The starting design is an antibody Fv that has no reliably predicted way of sitting on its target, a TfoX N-terminal domain-containing protein from Alphaproteobacteria. All structures and outcomes here are computed, not measured.

The target sequence: MSLSPDYQEFLAELFEPMGGVRFRKMFGGAGVFRQGLNFAVVADDTLYFKADETTFRDFDDEDCGPFVYSTDPYKAMTGYRLAPERLYDAPDDFTTWARKAFAVAMRADLKKPPAKRKFTG

The starting design: VH: QVQLVQSGAEVKKPGASVKVSCKASGYTFNFKPIHWVRQAPGQGLEWMGYIMTSFGIAKYNEKFKGKATMTSDTSASTAYMELSSLRSDDTAVYYCARYNPRVIGAFAYWGQGTTVTVSS VL: DIVMTQSPSTLSASVGDRVTITCKASQSIDDALAWYQQKPGKAPKLLISDADTLESGVPSRFSGSGSGTEFTLTISSLQPDDFATYFCQQYFSAEYTFGQGTKLEIK

This is the structural model for those sequences.
Amino acid sequence: MSLSPDYQEFLAELFEPMGGVRFRKMFGGAGVFRQGLNFAVVADDTLYFKADETTFRDFDDEDCGPFVYSTDPYKAMTGYRLAPERLYDAPDDFTTWARKAFAVAMRADLKKPPAKRKFTG
Amino acid sequence: QVQLVQSGAEVKKPGASVKVSCKASGYTFNFKPIHWVRQAPGQGLEWMGYIMTSFGIAKYNEKFKGKATMTSDTSASTAYMELSSLRSDDTAVYYCARYNPRVIGAFAYWGQGTTVTVSS
Amino acid sequence: DIVMTQSPSTLSASVGDRVTITCKASQSIDDALAWYQQKPGKAPKLLISDADTLESGVPSRFSGSGSGTEFTLTISSLQPDDFATYFCQQYFSAEYTFGQGTKLEIK
């Protein structure tokens, strides 16, 4: 699993309108962070947005399933969904989806005890 | 090796326009937005906006909407910023700048600046 | 817009001194803060990103700290080359803003 320099450059331009987005290396790929919160991941040059019950329908409507990192045995990160490919040619729509993924990350953080929260803004 | 080279100084009269160029070298121009920052004499830095080099779409600081127009020519690896209806308070040094994609918004690379002087 | 306020506006110091420059944000910006050095007639030079990460090629006497609303740039032992104007900048939002600058002068 990887994030190539070329793919990171491509994503960085798309994330520019959102502002404050940073990439951090994670096992086999990268996490995408804003305001101390992880809201997306990249594996094998493929972007996945954080999702929850308020956004799963949006991804289901686009046939965008969870991040599956093993098929024998089956292992998936069910809280992350494939970004629809059409967003890569639609910067305004990409920003809308990225902001929704960040809102998911904020909701998840607020469920934590105050001492364990990571949101810095 | 990354370089941003800007066009030379300009002296203009009020009401004129000016187009500043920023030629990139030492990297692949696509997917690396070019930002513009101004610095009035003896003043601080003001972010003006950027051009998305892959999409040709510009975004502006609200203060400069209608004043600045940002474009790019991918085949020439060059970004442009045009200032219209110049006034004396448009006198400033104008920089182009680019961040490293690993730290979006922190400008690691700057052009040398273009001085635009507006006087009667 | 997020307002960035630097203090002091001017700082006089001698070679070998330890100096600290402060930047305050009008709202929390996490650690999305950069420090720049600018010499007369030259473009700004990025020193520090993400509040505390030293850029490649920047001398180790420079350091940054802070998060949220208050940030500092520290030069542990001033050298002649360090007399310049310093700016902070937030990139927490897409509407990037800079501090007004701190001029560091030789005493």

Residues are numbered sequentially along each chain, not by an antibody scheme. Each trial mutates the parent, meaning the best design so far, and is compared with it.

Glutamine in place of heavy-chain Met52, a CDR-H2 residue whose contacts are unknown: keep or toss?

Result: Toss; predicted binding worsens. The variant has no dependable pose either, so the reason is unclear.

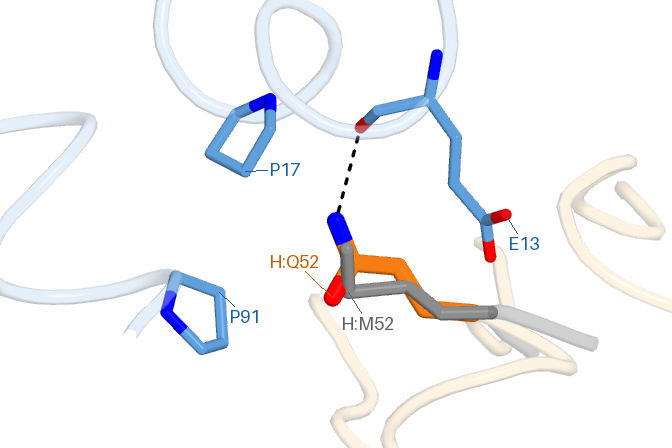
Glutamine (orange) in place of heavy-chain Met52 (gray), with target Glu13, Pro17 and Pro91 in blue. Only one of the repeated predictions is pictured each time, with dashes for its possible hydrogen bonds; the text follows the consensus of the predictions, so the two can differ.

Heavy-chain His35, in CDR-H1, likewise has no known partners. Is a variant with isoleucine in its place worth synthesizing for tighter binding?

Result: No, it is predicted to bind worse. Neither design settles on the target clearly enough to show why.

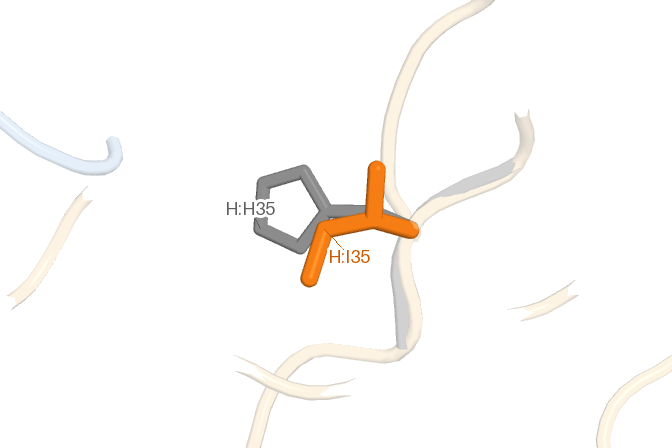
Isoleucine in place of heavy-chain His35, with the parent laid onto the variant's pose and no target residue near enough to draw.

Which way does affinity move with arginine in place of heavy-chain Met52, whose partners remain undefined?

Result: Downward, in the prediction. Both polar replacements fare worse than methionine, which may reflect a preference for a hydrophobic side chain, though there are no reliable contacts to check.

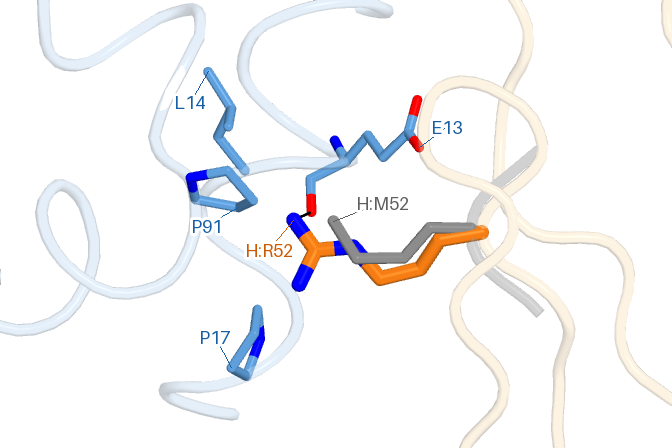
Arginine in place of heavy-chain Met52, with target Glu13, Leu14, Pro17 and Pro91.

Claim: aspartate in place of light-chain Tyr91, a CDR-L3 residue with no established contacts, makes a better binder. Agree or disagree?

Result: Agree; predicted binding is far better, and this variant becomes the parent. The Fv now takes a well-defined pose, with light-chain Asp91 forming a salt bridge to target Arg22 and a backbone-to-backbone hydrogen bond with target Gly20. The charge pair plausibly helps anchor an otherwise unsettled interface.

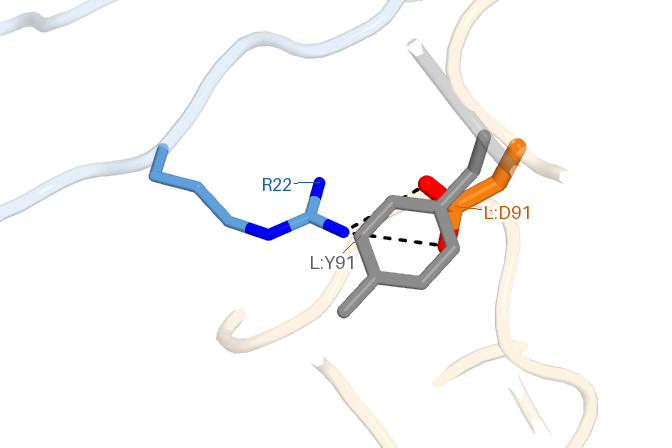
Aspartate in place of light-chain Tyr91, with target Arg22.

Light-chain Phe92 rests against target Arg34 and Gln35, and its backbone bonds to that of target Gly20. True or false: aspartate in its place weakens binding?

Result: True; modelled binding is much weaker, and the pose becomes uncertain. Aspartate may be too short to replace the ring's packing with useful polar contacts.

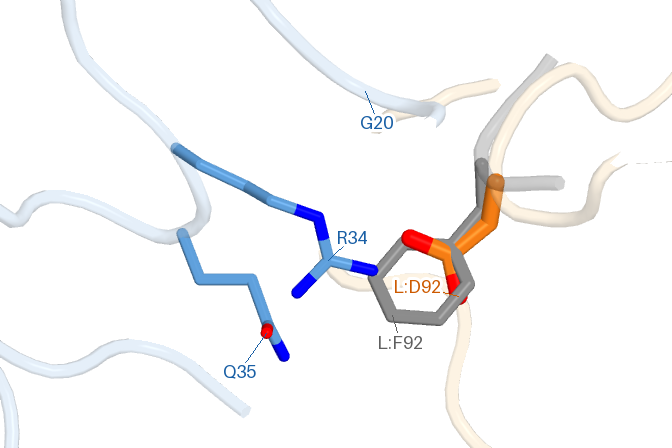
Aspartate in place of light-chain Phe92, laid onto the parent's pose, with target Gly20, Arg34 and Gln35.

Heavy-chain Lys32, in CDR-H1, lies against target Glu9 and forms a salt bridge with it. Histidine in its place: keep or toss?

Result: Keep; predicted binding improves, and the mutation is carried forward. Histidine still packs against target Glu9, with a hydrogen bond replacing the salt bridge, while light-chain Phe92 loses touch with target Arg34. These changes do not readily explain the gain.

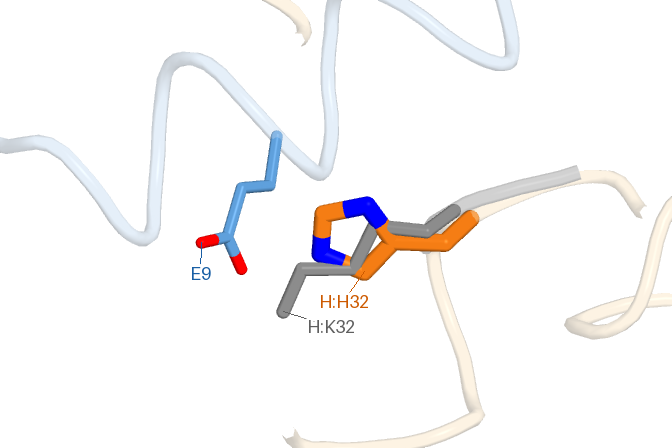
Histidine in place of heavy-chain Lys32, with target Glu9.

This trial puts serine in place of Phe31, histidine in place of Tyr99 and methionine in place of Ile104, all in the heavy chain. The phenylalanine touches target Glu9 and Phe10, and the tyrosine hydrogen-bonds to target Glu16. The isoleucine nestles against target Ala12, Glu16 and Val21, with a backbone hydrogen bond to target Arg22. Is the variant worth making for tighter binding?

Result: No, it is expected to bind far worse, and no clear pose remains. Disturbing several contacts with the target's helical surface probably costs too much, but no single mutation can be blamed.

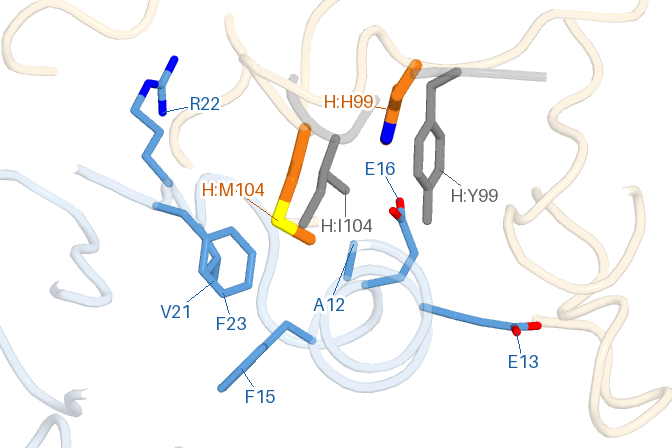
Methionine in place of heavy-chain Ile104 and histidine in place of heavy-chain Tyr99, with target residues including Ala12, Glu16, Val21 and Arg22.

Heavy-chain Tyr50 leans on target Glu16, and light-chain Phe92 on target Gln35. Where does affinity go with isoleucine in place of the tyrosine and valine in place of the phenylalanine?

Result: Sharply downward, as computed, with no trustworthy pose. The smaller, branched side chains may fail to reach the surfaces the rings cover, although their separate effects are unknown.

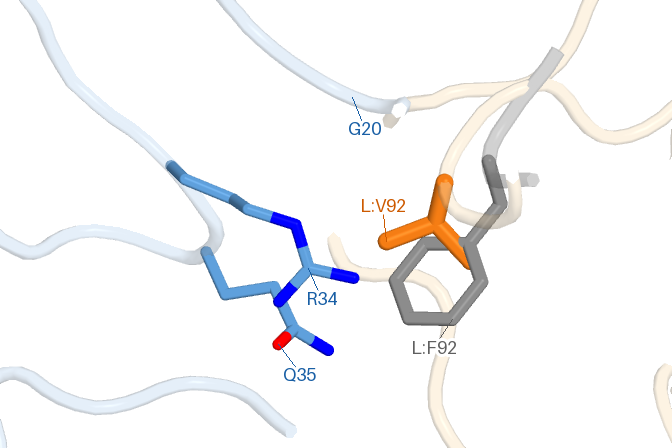
Valine in place of light-chain Phe92, with target Gly20, Arg34 and Gln35.

Heavy-chain Phe55 sits among target Glu13, Leu14, Asp89 and Pro91, while heavy-chain Arg102 only grazes target Gln8 and Arg22. Claim: leucine in place of Phe55 and serine in place of Arg102 improve on the parent. Agree or disagree?

Result: Disagree; predicted binding is far worse, and the Fv loses its defined position. Removing the well-surrounded phenyl ring is a plausible cause, but the trial does not isolate it.

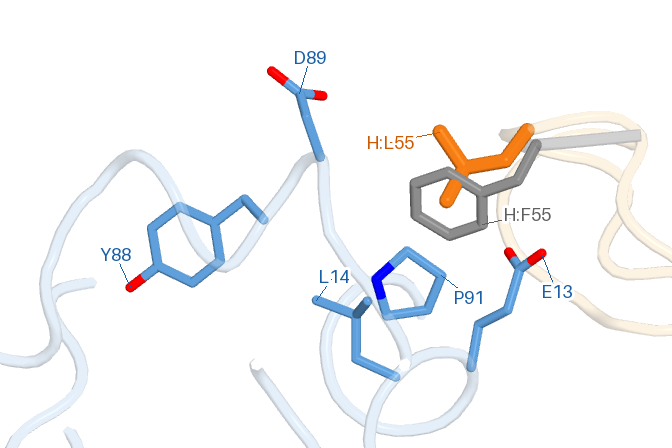
Leucine in place of heavy-chain Phe55, with target Glu13, Leu14, Tyr88, Asp89 and Pro91.

Heavy-chain Pro101 touches target Gln8 and Glu9, heavy-chain Ile104 fits against target Ala12, Glu16 and Val21, and light-chain Ala94 meets target Pro17. True or false: serine in place of Pro101, tryptophan in place of Ile104 and phenylalanine in place of Ala94 make a weaker binder?

Result: True, by a wide predicted margin, and the pose is no longer reliable. The large rings might crowd the interface, and losing proline might loosen CDR-H3.

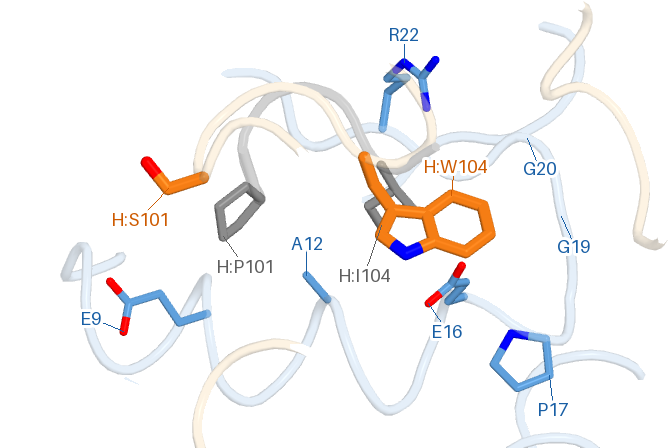
Tryptophan in place of heavy-chain Ile104 and serine in place of heavy-chain Pro101, laid onto the parent's pose, with target residues including Glu9, Ala12, Glu16 and Arg22.

Heavy-chain Val103 brushes target Arg22, light-chain Leu33 has no steady target contact, and light-chain Tyr96 packs against and hydrogen-bonds to target Glu16. Aspartate in place of Val103, valine in place of Leu33 and arginine in place of Tyr96: keep or toss?

Result: Toss; computed binding worsens. The new arginine forms a salt bridge with target Glu16, while the other two new residues make no lasting contact. Some contacts appear elsewhere, but heavy-chain Tyr99 loses its hydrogen bond to target Glu16, and heavy-chain Ile104 loses both its packing there and its bond to target Arg22. The salt bridge may not repay the disruption around it.

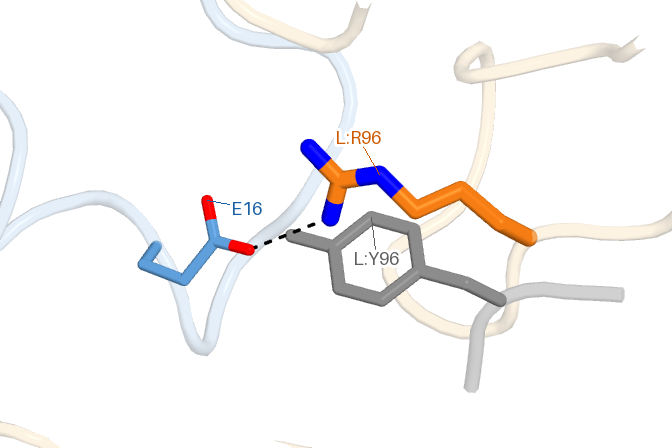
Arginine in place of light-chain Tyr96, with target Glu16.

Heavy-chain Arg102 skims target Gln8 and Arg22, light-chain Asp30 hydrogen-bonds to target Thr120, and light-chain Phe92 rests on target Gln35. Is a variant with tryptophan in place of Arg102, phenylalanine in place of Asp30 and glutamate in place of Phe92 worth synthesizing?

Result: Yes, likely; predicted binding improves, and all three mutations enter the parent. The tryptophan spreads across target Leu3, Gln8, Phe23, Arg24 and Lys25 and hydrogen-bonds to that glutamine. The new phenylalanine meets target Gln35, Phe119 and Gly121. The glutamate keeps the backbone bond to target Gly20, adding a salt bridge to target Arg34 and a hydrogen bond to target Gln35.

The rings appear to cover underused surface, and glutamate may reach partners that the shorter aspartate cannot. The credit belongs to the set as a whole.

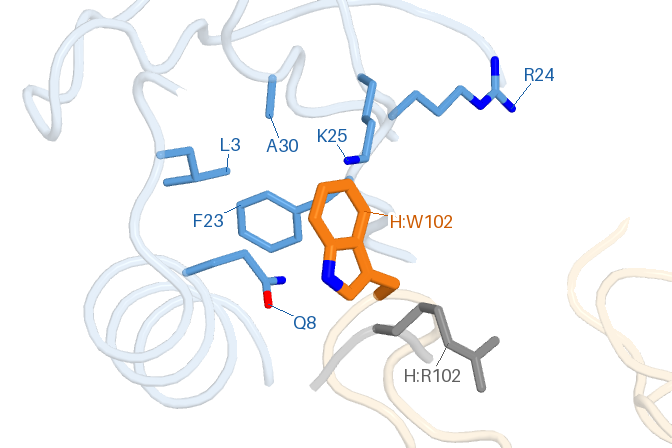
Tryptophan in place of heavy-chain Arg102, with target Leu3, Gln8, Phe23, Arg24, Lys25 and Ala30.

Heavy-chain Tyr99 bonds to target Glu16, heavy-chain Trp102 covers the target strand from Phe23 to Lys25, and light-chain Phe30 touches target Gln35, Phe119 and Gly121. Which way does affinity move with leucine in place of Tyr99, serine in place of Trp102 and methionine in place of Phe30?

Result: Steeply downward in the prediction, leaving no settled pose. Giving up three aromatic side chains probably strips away too much packing, along with the tyrosine's hydrogen bond.

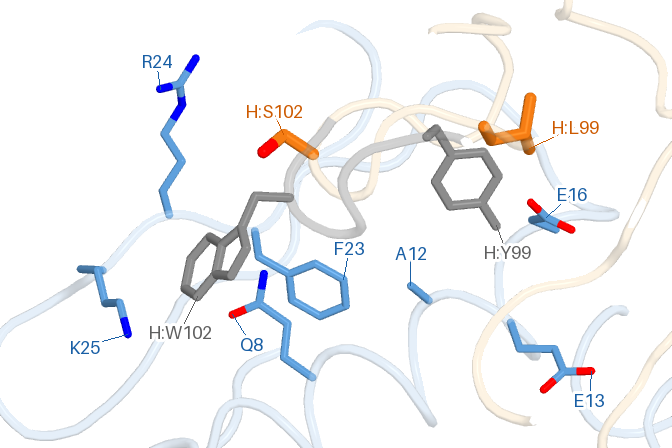
Serine in place of heavy-chain Trp102 and leucine in place of heavy-chain Tyr99, with target residues including Gln8, Glu16, Phe23, Arg24 and Lys25.

Heavy-chain Pro101 lies against target Glu9 and makes a backbone hydrogen bond to target Gln8. Claim: histidine in its place gives a better binder. Agree or disagree?

Result: Disagree; modelled binding is far worse. Histidine looks well connected, touching target Pro5 and hydrogen-bonding to target Gln8 and Glu9. However, heavy-chain His35 and Tyr99 both lose their hydrogen bonds to target Glu16, and heavy-chain Phe55 loses contact with target Glu13. The larger residue seems to shift the interface, gaining local contacts at the expense of more valuable ones.

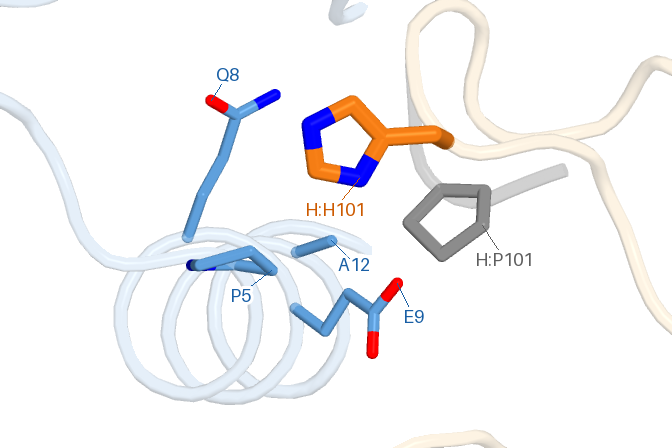
Histidine in place of heavy-chain Pro101, with target Pro5, Gln8, Glu9 and Ala12.

Heavy-chain His32 hydrogen-bonds to target Glu9, and light-chain Asp91 forms a salt bridge with target Arg22. True or false: lysine in place of His32 and tyrosine in place of Asp91, both returns to the starting residues, weaken binding?

Result: False; predicted binding strengthens, and both mutations are kept. Lysine restores the salt bridge to target Glu9, while tyrosine packs against target Arg22 and retains the backbone bond to target Gly20. A few contacts near the target's N-terminus disappear, but heavy-chain Trp102 and Ile104 gain backbone-to-backbone hydrogen bonds with target Phe23 and Val21, respectively.

Each opposite mutation helped an earlier parent, so context evidently matters. With the pose supported elsewhere, packing against target Arg22 may be worth more than a charge pair, though this trial cannot separate the two mutations.

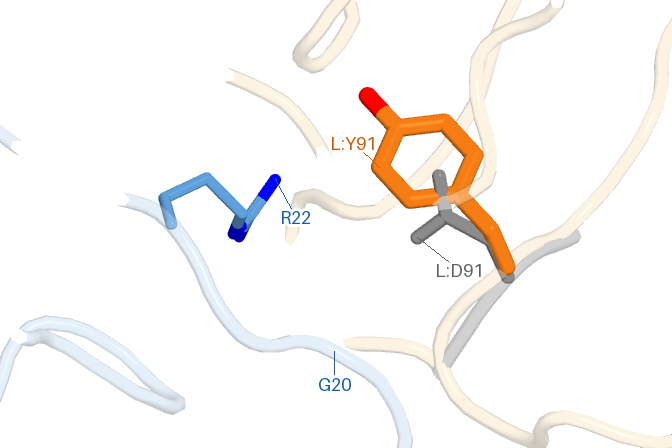
Tyrosine in place of light-chain Asp91, with target Gly20 and Arg22.

That variant is the best overall, with a confidently modelled interface and far better predicted binding than the start. It differs from the start only by heavy-chain Trp102 and light-chain Phe30 and Glu92.

Its sequence: VH: QVQLVQSGAEVKKPGASVKVSCKASGYTFNFKPIHWVRQAPGQGLEWMGYIMTSFGIAKYNEKFKGKATMTSDTSASTAYMELSSLRSDDTAVYYCARYNPWVIGAFAYWGQGTTVTVSS VL: DIVMTQSPSTLSASVGDRVTITCKASQSIFDALAWYQQKPGKAPKLLISDADTLESGVPSRFSGSGSGTEFTLTISSLQPDDFATYFCQQYESAEYTFGQGTKLEIK

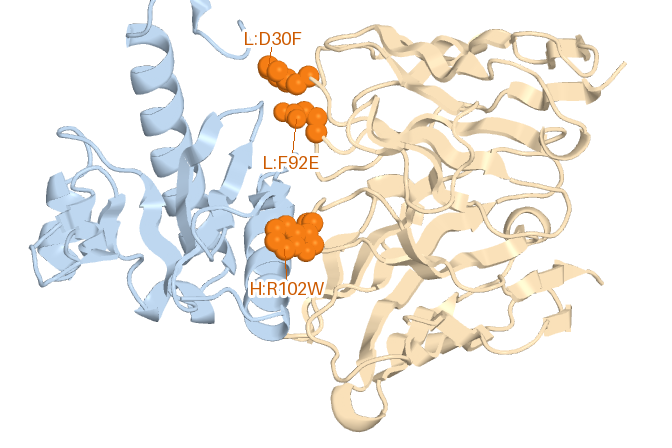
The whole final complex, with the target pale blue, the binder pale orange and the side chains that differ from the start as orange spheres.

The predictions favor a binder that grips both the target's acidic helical face and the basic strand beside it. On the helical face, target Glu9 pairs with heavy-chain Lys32, and target Glu13 takes hydrogen bonds from heavy-chain Thr53 and Ser54, flanked by hydrophobic Met52 and Phe55. Target Glu16 appears best served by hydrogen bonds from heavy-chain His35 and Tyr99 and light-chain Tyr96.

Along the strand, the favored heavy chain has a broad aromatic at 102 and isoleucine at 104, both bonding backbone to backbone with the target, and a compact proline just before them at 101. The favored light chain surrounds target Arg22 with acidic Asp31 and Asp50 and the ring of Tyr91. It also offers a glutamate at 92 for target Arg34 and an aromatic at 30 for target Gln35 and Phe119.

The predictions argue against glutamine or arginine at heavy-chain 52, isoleucine at heavy-chain 35, the short aspartate at light-chain 92, and combinations that swap interface rings for smaller side chains. They also disfavor new contacts, even a salt bridge, that come at the cost of the hydrogen bonds around target Glu16.